# Nanobody swaps against a Streptomyces LuxR family transcriptional regulator

Target, a LuxR family transcriptional regulator from Streptomyces: MPVKIPTRAALTRLTPTETRVAERLVTGMSNAQGARELGMSLNTFTGHLASIGRKFQINSRTGRPARAHAVLASKQVAPPPAPTSVPDFTTAERRLLCALAVHPETPDIARAAGIAPADVRPQIADLVAKANADNETHLIGLGHAWRLLDADPTGSGCVPGATDKVG

Starting nanobody, numbered sequentially along the chain: QVQLVESGGGLVQAGGSLRLSCAASGSTSDILSMGWYRQAPGKQRDFLAVIYSSGLTSYADSVKGRFTISRDNAKNTAYLQMNSLKVEDTAVYYCAAHVSYSIEFAYWGQGTQVTVSS

Here is the predicted structure of the unmutated complex.
């Protein structure tokens, strides 16, 4: 099932501790490293991730890229630092990037991106390399920093197939 | 809206130090992070350091150990202390900020020139 991003008016604010946890998530840092940096146990760190997910109405088993997308789309956490020069992503690459941000499972990513399921993982790896990202979650963070995953008032941002004259 | 003004640039000899300031004004209560970038002639604008409102910092490997970012929340000002400067640090230095609940989300200063002479 696709991850649904609630409207801004429906969002509950993150607590200060949840904000510190979310800041580490969106850089692509592992949960263990994030827990060490905050001086908390891994269980406590992942508990905060679950609490963040509930505020965005996200399944606790949702993968890290989709969770990072929800956090960043809420505009409560800054994206990770990024080069100002945006990689020249093709239309197909932007569609796959958006599919990764919204869908937790490979079959759903494949359908949204319009590619074979077997191509999903290799093509995501190609996006990660093109972005010079550390991993898929960091790629989502960079996508927000480059304004490739923003919700656009015209609907052209992260929506696959949005092709009107502004998007 | 947030406006960012950099200051503290100038000419310095290699091995020297310089402290840059970035003063934020406007809707500053919503600032999520403040950061520093630089752009040398003919190169892309490169990330250097960021400080989040939480106090978390992050540095580019190229400046780790030589540069220190800090902020004064009461003044809404971020600082970049640059030590052991090298000729290759010569660039225009830009401040940037991310702001919650803003349509723009990101803001940039006008830049301040740093020139390191041998």
């Amino acid at each position: 099932m696709p991850v649904k991003i609630p409207t801004r008016a429906a969002l509950t604010r993150l607590t200060p501790t949840e904000t510190r946890v979310a800041e580490r998530l969106v850089t692509g840092m592992s949960n263990a490293q994030g827990a060490r940096e905050l001086g908390m146990s891994l269980n406590t760190f992942t508990g905060h991730l679950a609490s963040i997910g509930r505020k965005f109405q996200i399944n606790s088993r949702t993968g890290r890229p989709a969770r990072a997308h929800a956090v960043l789309a809420s505009k409560q956490v800054a994206p990770p630092p990024a080069p100002t020069s945006v990689p020249d992503f093709t239309t197909a690459e932007r569609r796959l990037l958006c599919a990764l941000a919204v869908h937790p499972e490979t079959p759903d990513i494949a359908r949204a991106a319009g590619i074979a399921p077997a191509d999903v993982r290799p093509q995501i790896a190609d996006l990660v390399a093109k972005a010079n990202a550390d991993n898929e979650t960091h790629l989502i963070g960079l996508g927000h920093a480059w304004r490739l995953l923003d919700a656009d008032p015209t609907g052209s941002g992260c929506v696959p197939g949005a092709t009107d004259k502004v998007g | 809206q947030v406006q960012l003004v950099e200051s503290g640039g100038g000419l310095v000899q290699a091995g020297g130090s310089l402290r840059l300031s970035c003063a934020a004004s406007g809707s500053t209560s919503d600032i999520l992070s403040m950061g520093w970038y630089r752009q040398a002639p003919g190169k892309q604008r490169d990330f250097l350091a960021v400080i989040y409102s939480s106090g978390l910092t992050s540095y580019a490997d190229s400046v780790k150990g030589r540069f220190t970012i800090s902020r004064d929340n009461a003044k809404n000002t971020a600082y970049l202390q640059m030590n052991s400067l090298k000729v290759e640090d010569t660039a225009v230095y830009y401040c940037a900020a991310h702001v919650s609940y803003s349509i723009e989300f990101a803001y940039w200063g006008q830049g301040t020139q740093v020139t390191v002479s041998s």

All structures and binding effects here are a computational model's informed estimates, and none was measured.

## CDR2 and CDR3

The first mutant combined L56G in CDR2, where leucine rested against target R24, with S102Y in CDR3, where serine grazed target K75. The pair was predicted to destabilize the complex severely relative to the starting nanobody, which remained the template (the best design so far). No reliable binding arrangement emerged, so lost leucine packing and added tyrosine bulk were both possible causes.

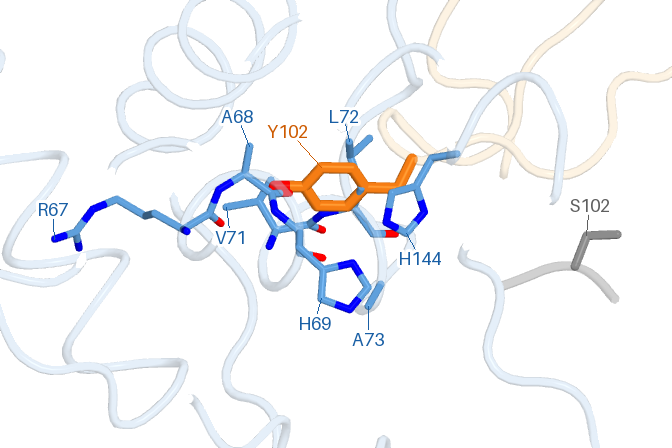
S102Y laid onto the template's pose near target V71, L72 and H144, with the old side chain gray, the new one orange and target residues blue. In every panel, a dashed line is a polar contact in that particular model; some don't hold up in repeat predictions, and the text doesn't count them.

S102W and E104D replaced CDR3 residues that lightly touched target K75 and R147, respectively. The prediction was a less stable complex. Tryptophan still only brushed K75, while the shorter aspartate held no steady contact, but the two effects could not be separated.

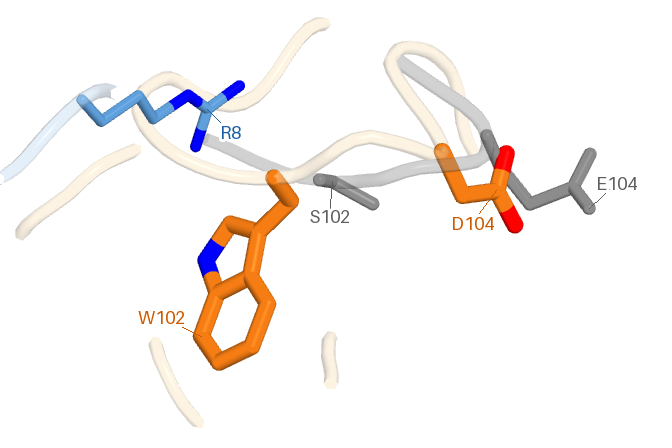
S102W and E104D, shown with target R8.

H98Y replaced a CDR3 histidine lying against target A78 and P79. Predicted stability was essentially unchanged, and the template stayed as it was. Tyrosine covered the same two residues, suggesting that either flat ring suited this nonpolar patch.

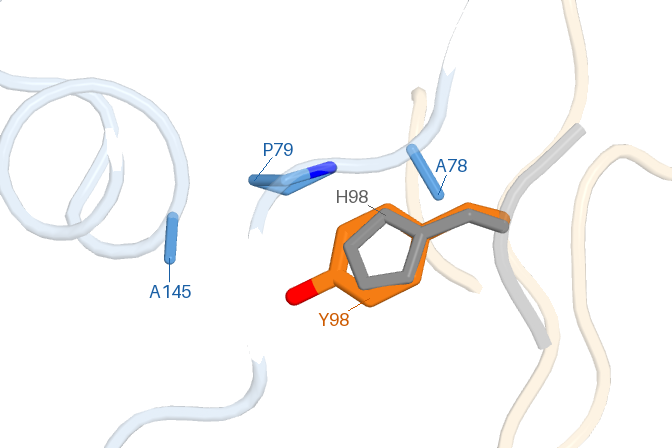
H98Y beside target A78, P79 and A145.

Y52N altered a CDR2 tyrosine packed against target E23 and A78, while F105W enlarged a CDR3 ring that met target K75 and P79. Together they were predicted to destabilize the complex greatly. The model found no dependable pose, leaving open whether the lost ring, the larger ring or both were responsible.

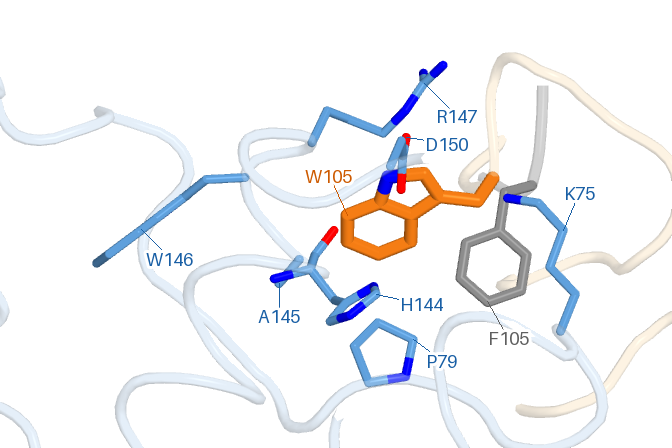
F105W overlaid on the template's pose, near target K75, P79 and R147.

## Contacts along the target loop from K75 to P81

L32Y changed a CDR1 leucine nestled against target Q76, V77 and A78. A large predicted loss of stability followed. The nanobody could not be placed with confidence, possibly because a rigid ring fitted this loop less well than a branched aliphatic chain.

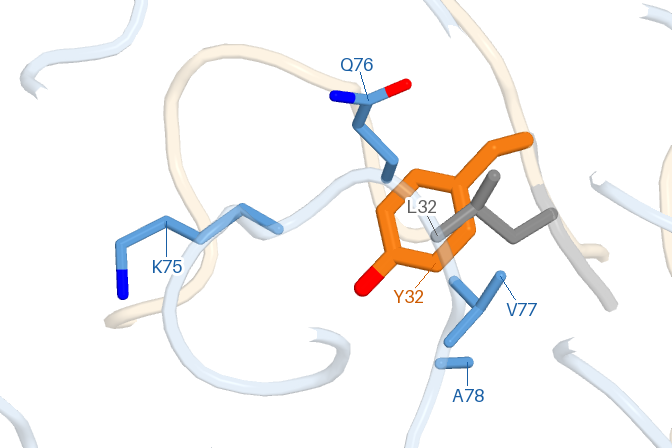
L32Y beside target K75, Q76, V77 and A78.

The next mutant paired S58L, at a CDR2 serine with no lasting target contact, with H98Y at the histidine on target A78 and P79. It was predicted to stabilize the complex and became the template, carrying both swaps forward. L58 packed against target T27 and P81, Y98 kept the histidine's partners, and nanobody Y52 gained a hydrogen bond to the backbone of target P79. Since H98Y alone had been neutral, the gain probably came from leucine covering an unused, largely nonpolar surface.

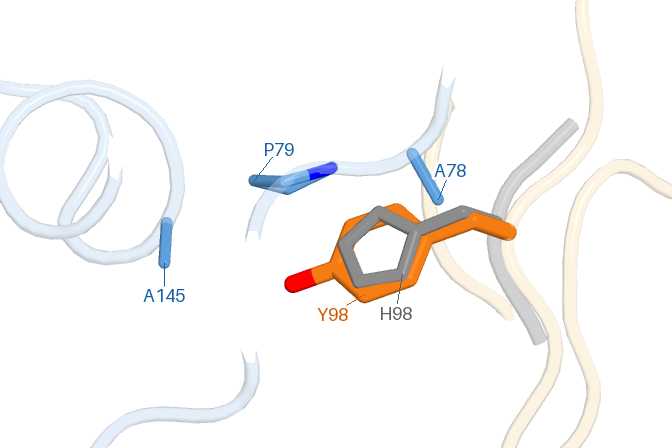
H98Y in the double mutant, with target A78, P79 and A145.

L32H and F105Y introduced polar groups where leucine touched target Q76 through A78 and phenylalanine touched target K75 and P79. This mutant was predicted to be far less stable than the new template. It gave no trustworthy pose, and neither swap could be singled out.

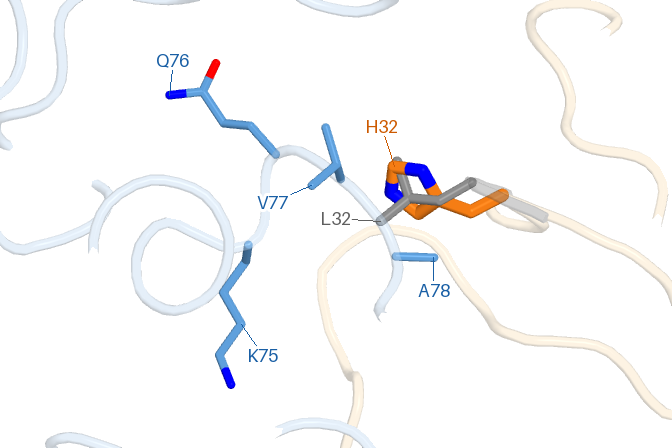
L32H beside target K75, Q76, V77 and A78.

F105G removed the CDR3 side chain that lay on target K75 and P79. The swap was predicted to stabilize the complex and joined S58L and H98Y in the template. Glycine itself only skimmed target R147, but its neighbors gained contacts. Nanobody Y101 formed a backbone-to-backbone hydrogen bond with target K75 and packed on target Q76, while the backbone of nanobody I103 bonded to target R147. Removing the ring plausibly gave CDR3 the room or flexibility to settle against the target.

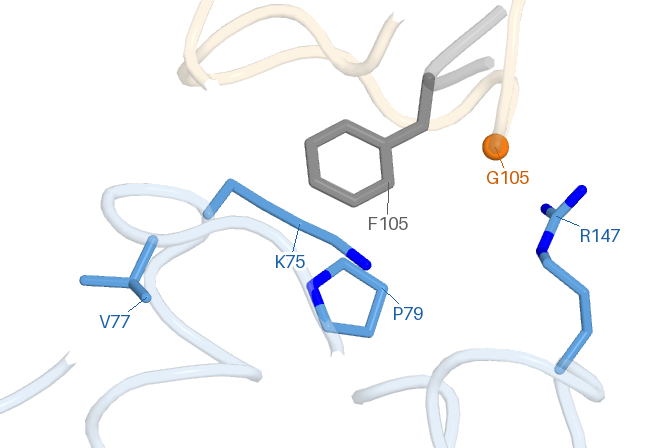
F105G with target K75, V77, P79 and R147.

L32N and Y52N were then combined. The leucine had contacted target Q76 through A78, while the tyrosine packed on target E23, T27 and A78 and bonded to the P79 backbone. Predicted stability fell sharply. No convincing pose remained, consistent with small polar amides being unable to replace the packing at one or both sites.

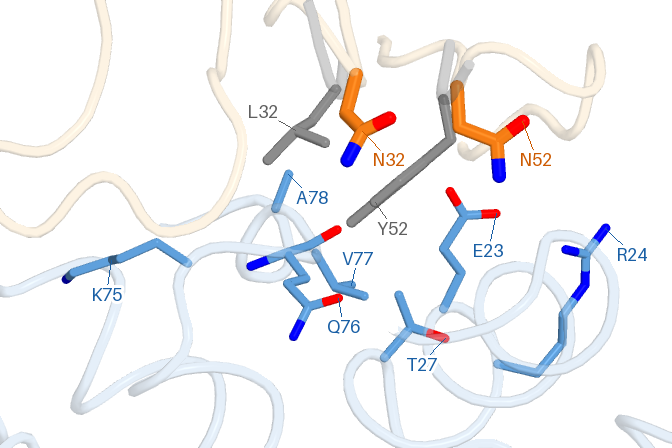
L32N and Y52N laid onto the template's pose, near target E23, T27 and Q76 through A78.

## The CDR3 tip

S100D and S102G replaced two serines that each made slight contact with target K75. The pair was predicted to destabilize the complex. D100 packed against K75, and G102 lost steady contact. The hydrogen bond from nanobody Y101 to K75 disappeared, as did those from nanobody R45 to target T84 and nanobody S54 to target R24. Any attraction between aspartate and lysine was apparently outweighed, perhaps by a change in CDR3 shape.

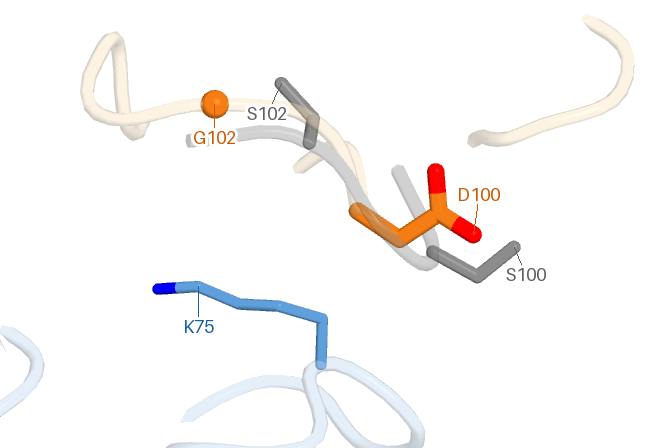
S100D and S102G beside target K75.

## Between the target's helix and loop

Y52H put a smaller ring in place of the tyrosine that spanned target E23, T27, A78 and P79. The model predicted strong destabilization. Histidine made no steady contact and the nanobody shifted, losing its Q44, S54 and L58 contacts with target S85, R24 and T27, respectively. Tyrosine's reach and hydroxyl probably anchored the pose by linking helix to loop, which would also fit the results for both mutants containing Y52N.

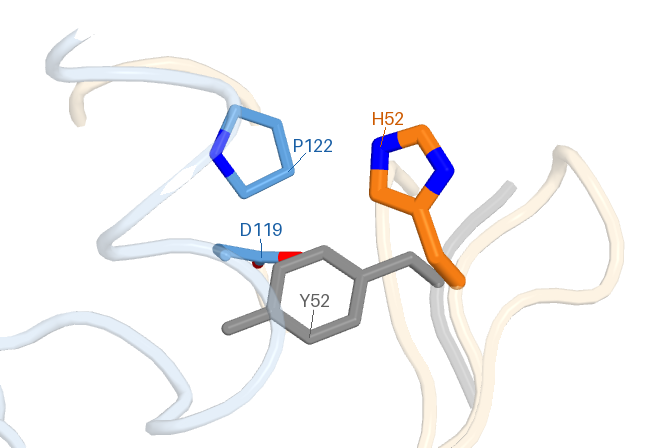
Y52H with the earlier nanobody laid onto the new pose, near target D119 and P122.

L32E placed an acid where leucine met target Q76, V77 and A78. The complex was predicted to become much less stable. Glutamate retained V77 and A78 but sat near the like charge of target E23, and nanobody S54 and L58 lost their respective contacts with target R24 and T27. Repulsion probably added to the cost of giving up leucine's nonpolar fit.

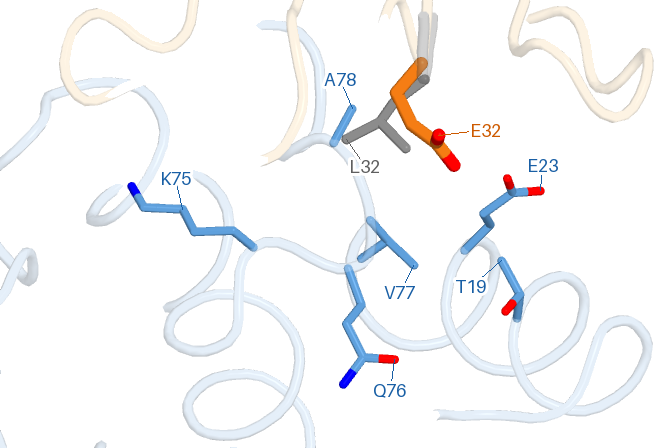
L32E with target T19, E23 and K75 through A78.

L32W offered a much larger side chain to the same three target residues. This swap was predicted to destabilize the complex heavily. Tryptophan kept all three and reached target K75, and nanobody Y37 gained a bond to the target A82 backbone. However, nanobody Y101 lost its hold on K75 and Q76, and nanobody S54 its bond to target R24. Taken together, the swaps at position 32 suggested that both leucine's size and its nonpolar character mattered.

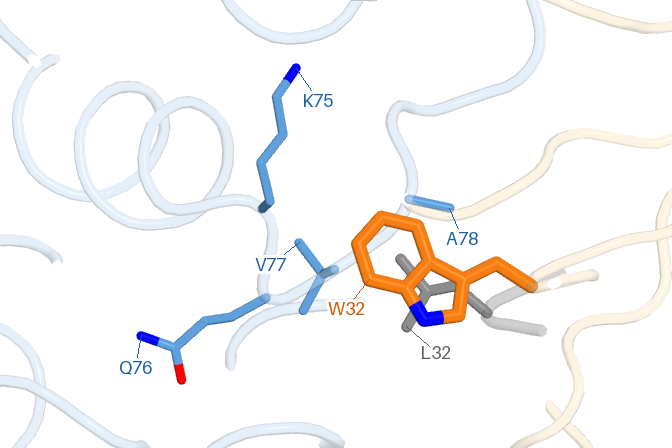
L32W against target K75, Q76, V77 and A78.

S54A removed a CDR2 hydroxyl from a serine that packed on target R20 and bonded to target E23 and R24. It came with G105T, at the glycine grazing target R147. A decline in stability was predicted. A54 packed on target T19, R20 and E23 and bonded to E23 through its backbone, but lost the R24 bond. T105 still just touched R147. Nanobody L56 and S100 gained bonds to target E23 and R8, respectively, while framework Q44 and R45 released target S85 and T84. Either the missing hydroxyl or a more constrained CDR3 could have been responsible.

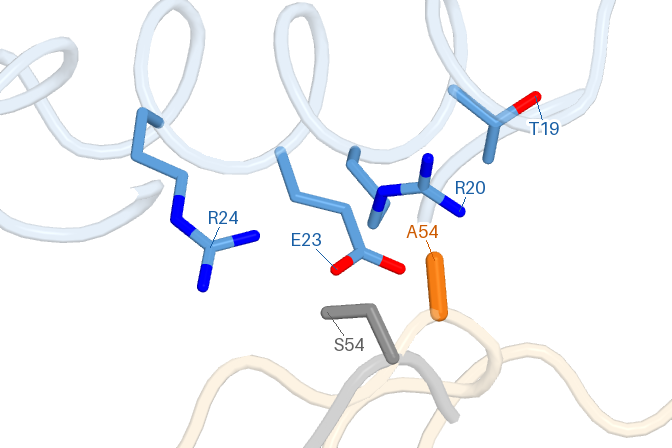
S54A beside target T19, R20, E23 and R24.

## Around target A78

S33F enlarged a CDR1 serine that scarcely reached target A78. It was predicted to destabilize the complex substantially. Phenylalanine packed on A78, and nanobody Y37 bonded to the target A82 backbone. Meanwhile, nanobody Y98 lost A78, nanobody L32 lost target Q76, and nanobody S54 lost its bond to target R24. The ring seemed to crowd neighbors that already occupied this surface.

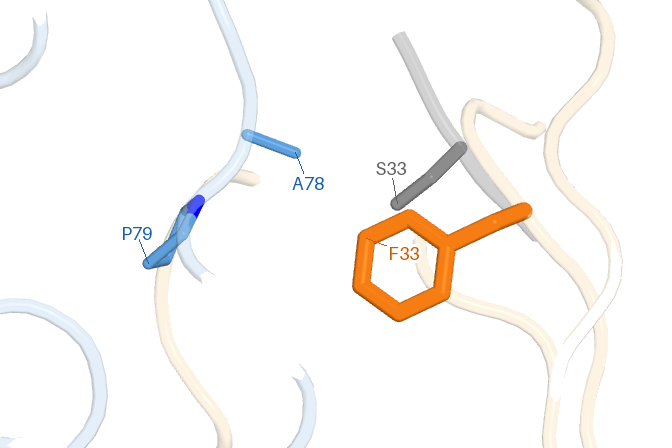
S33F next to target A78 and P79.

Y98N replaced the CDR3 ring on target A78 and P79 with a small amide. Predicted stability dropped. Asparagine kept A78 but no longer reached P79. Both histidine and tyrosine had covered that proline, so a ring was probably the useful feature.

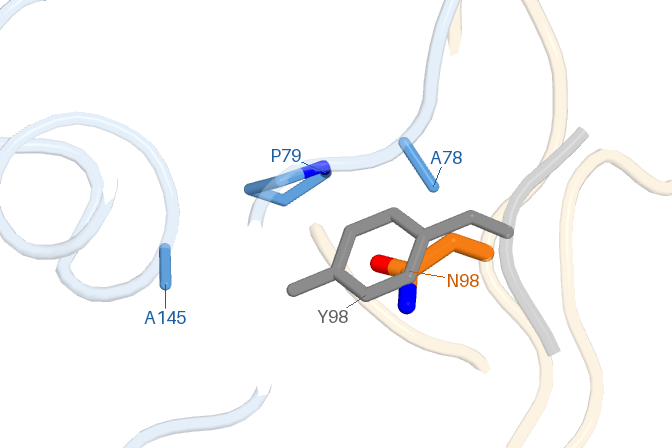
Y98N with target A78, P79 and A145.

## The overall interface

The best design carried S58L, H98Y and F105G. It was predicted to form a far more stable complex than the starting nanobody, with a confidently modelled interface.

Its sequence: QVQLVESGGGLVQAGGSLRLSCAASGSTSDILSMGWYRQAPGKQRDFLAVIYSSGLTLYADSVKGRFTISRDNAKNTAYLQMNSLKVEDTAVYYCAAYVSYSIEGAYWGQGTQVTVSS

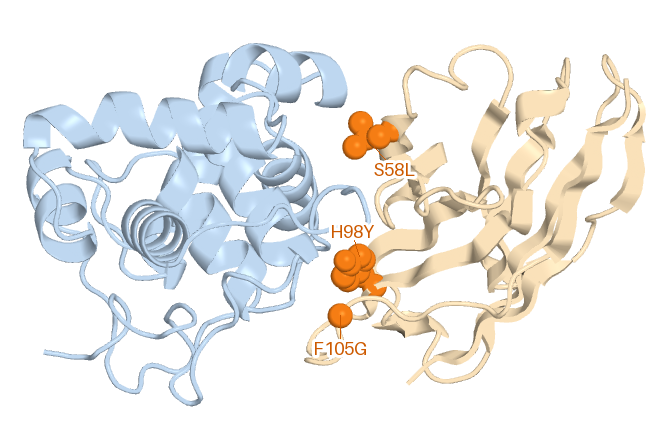
The whole complex, with the target pale blue, the nanobody pale orange and side chains that differ from the start as orange spheres.

The predictions favored a binder that covered the target loop from K75 to P81 while also holding the helix from R20 to T27. On the nanobody, this meant leucine at 32 against target Q76 through A78, tyrosine at 52 bridging helix and loop, leucine at 58 on target T27 and P81, and a ring at 98 over target A78 and P79. Glycine at 105 was favored, apparently because it let the CDR3 backbone bond to target K75 and R147.

Nanobody S54 bonded to target E23 and R24, L56 packed on target R24 and M29, and framework Q44 and R45 held target S85 and T84, although no swap isolated their contributions. The predictions argued against bulky rings at 32 or 33, an acid at 32 near target E23, a smaller residue at 52 and a small amide at 98. Added contacts were not favored when they came at the expense of those the neighboring residues already made.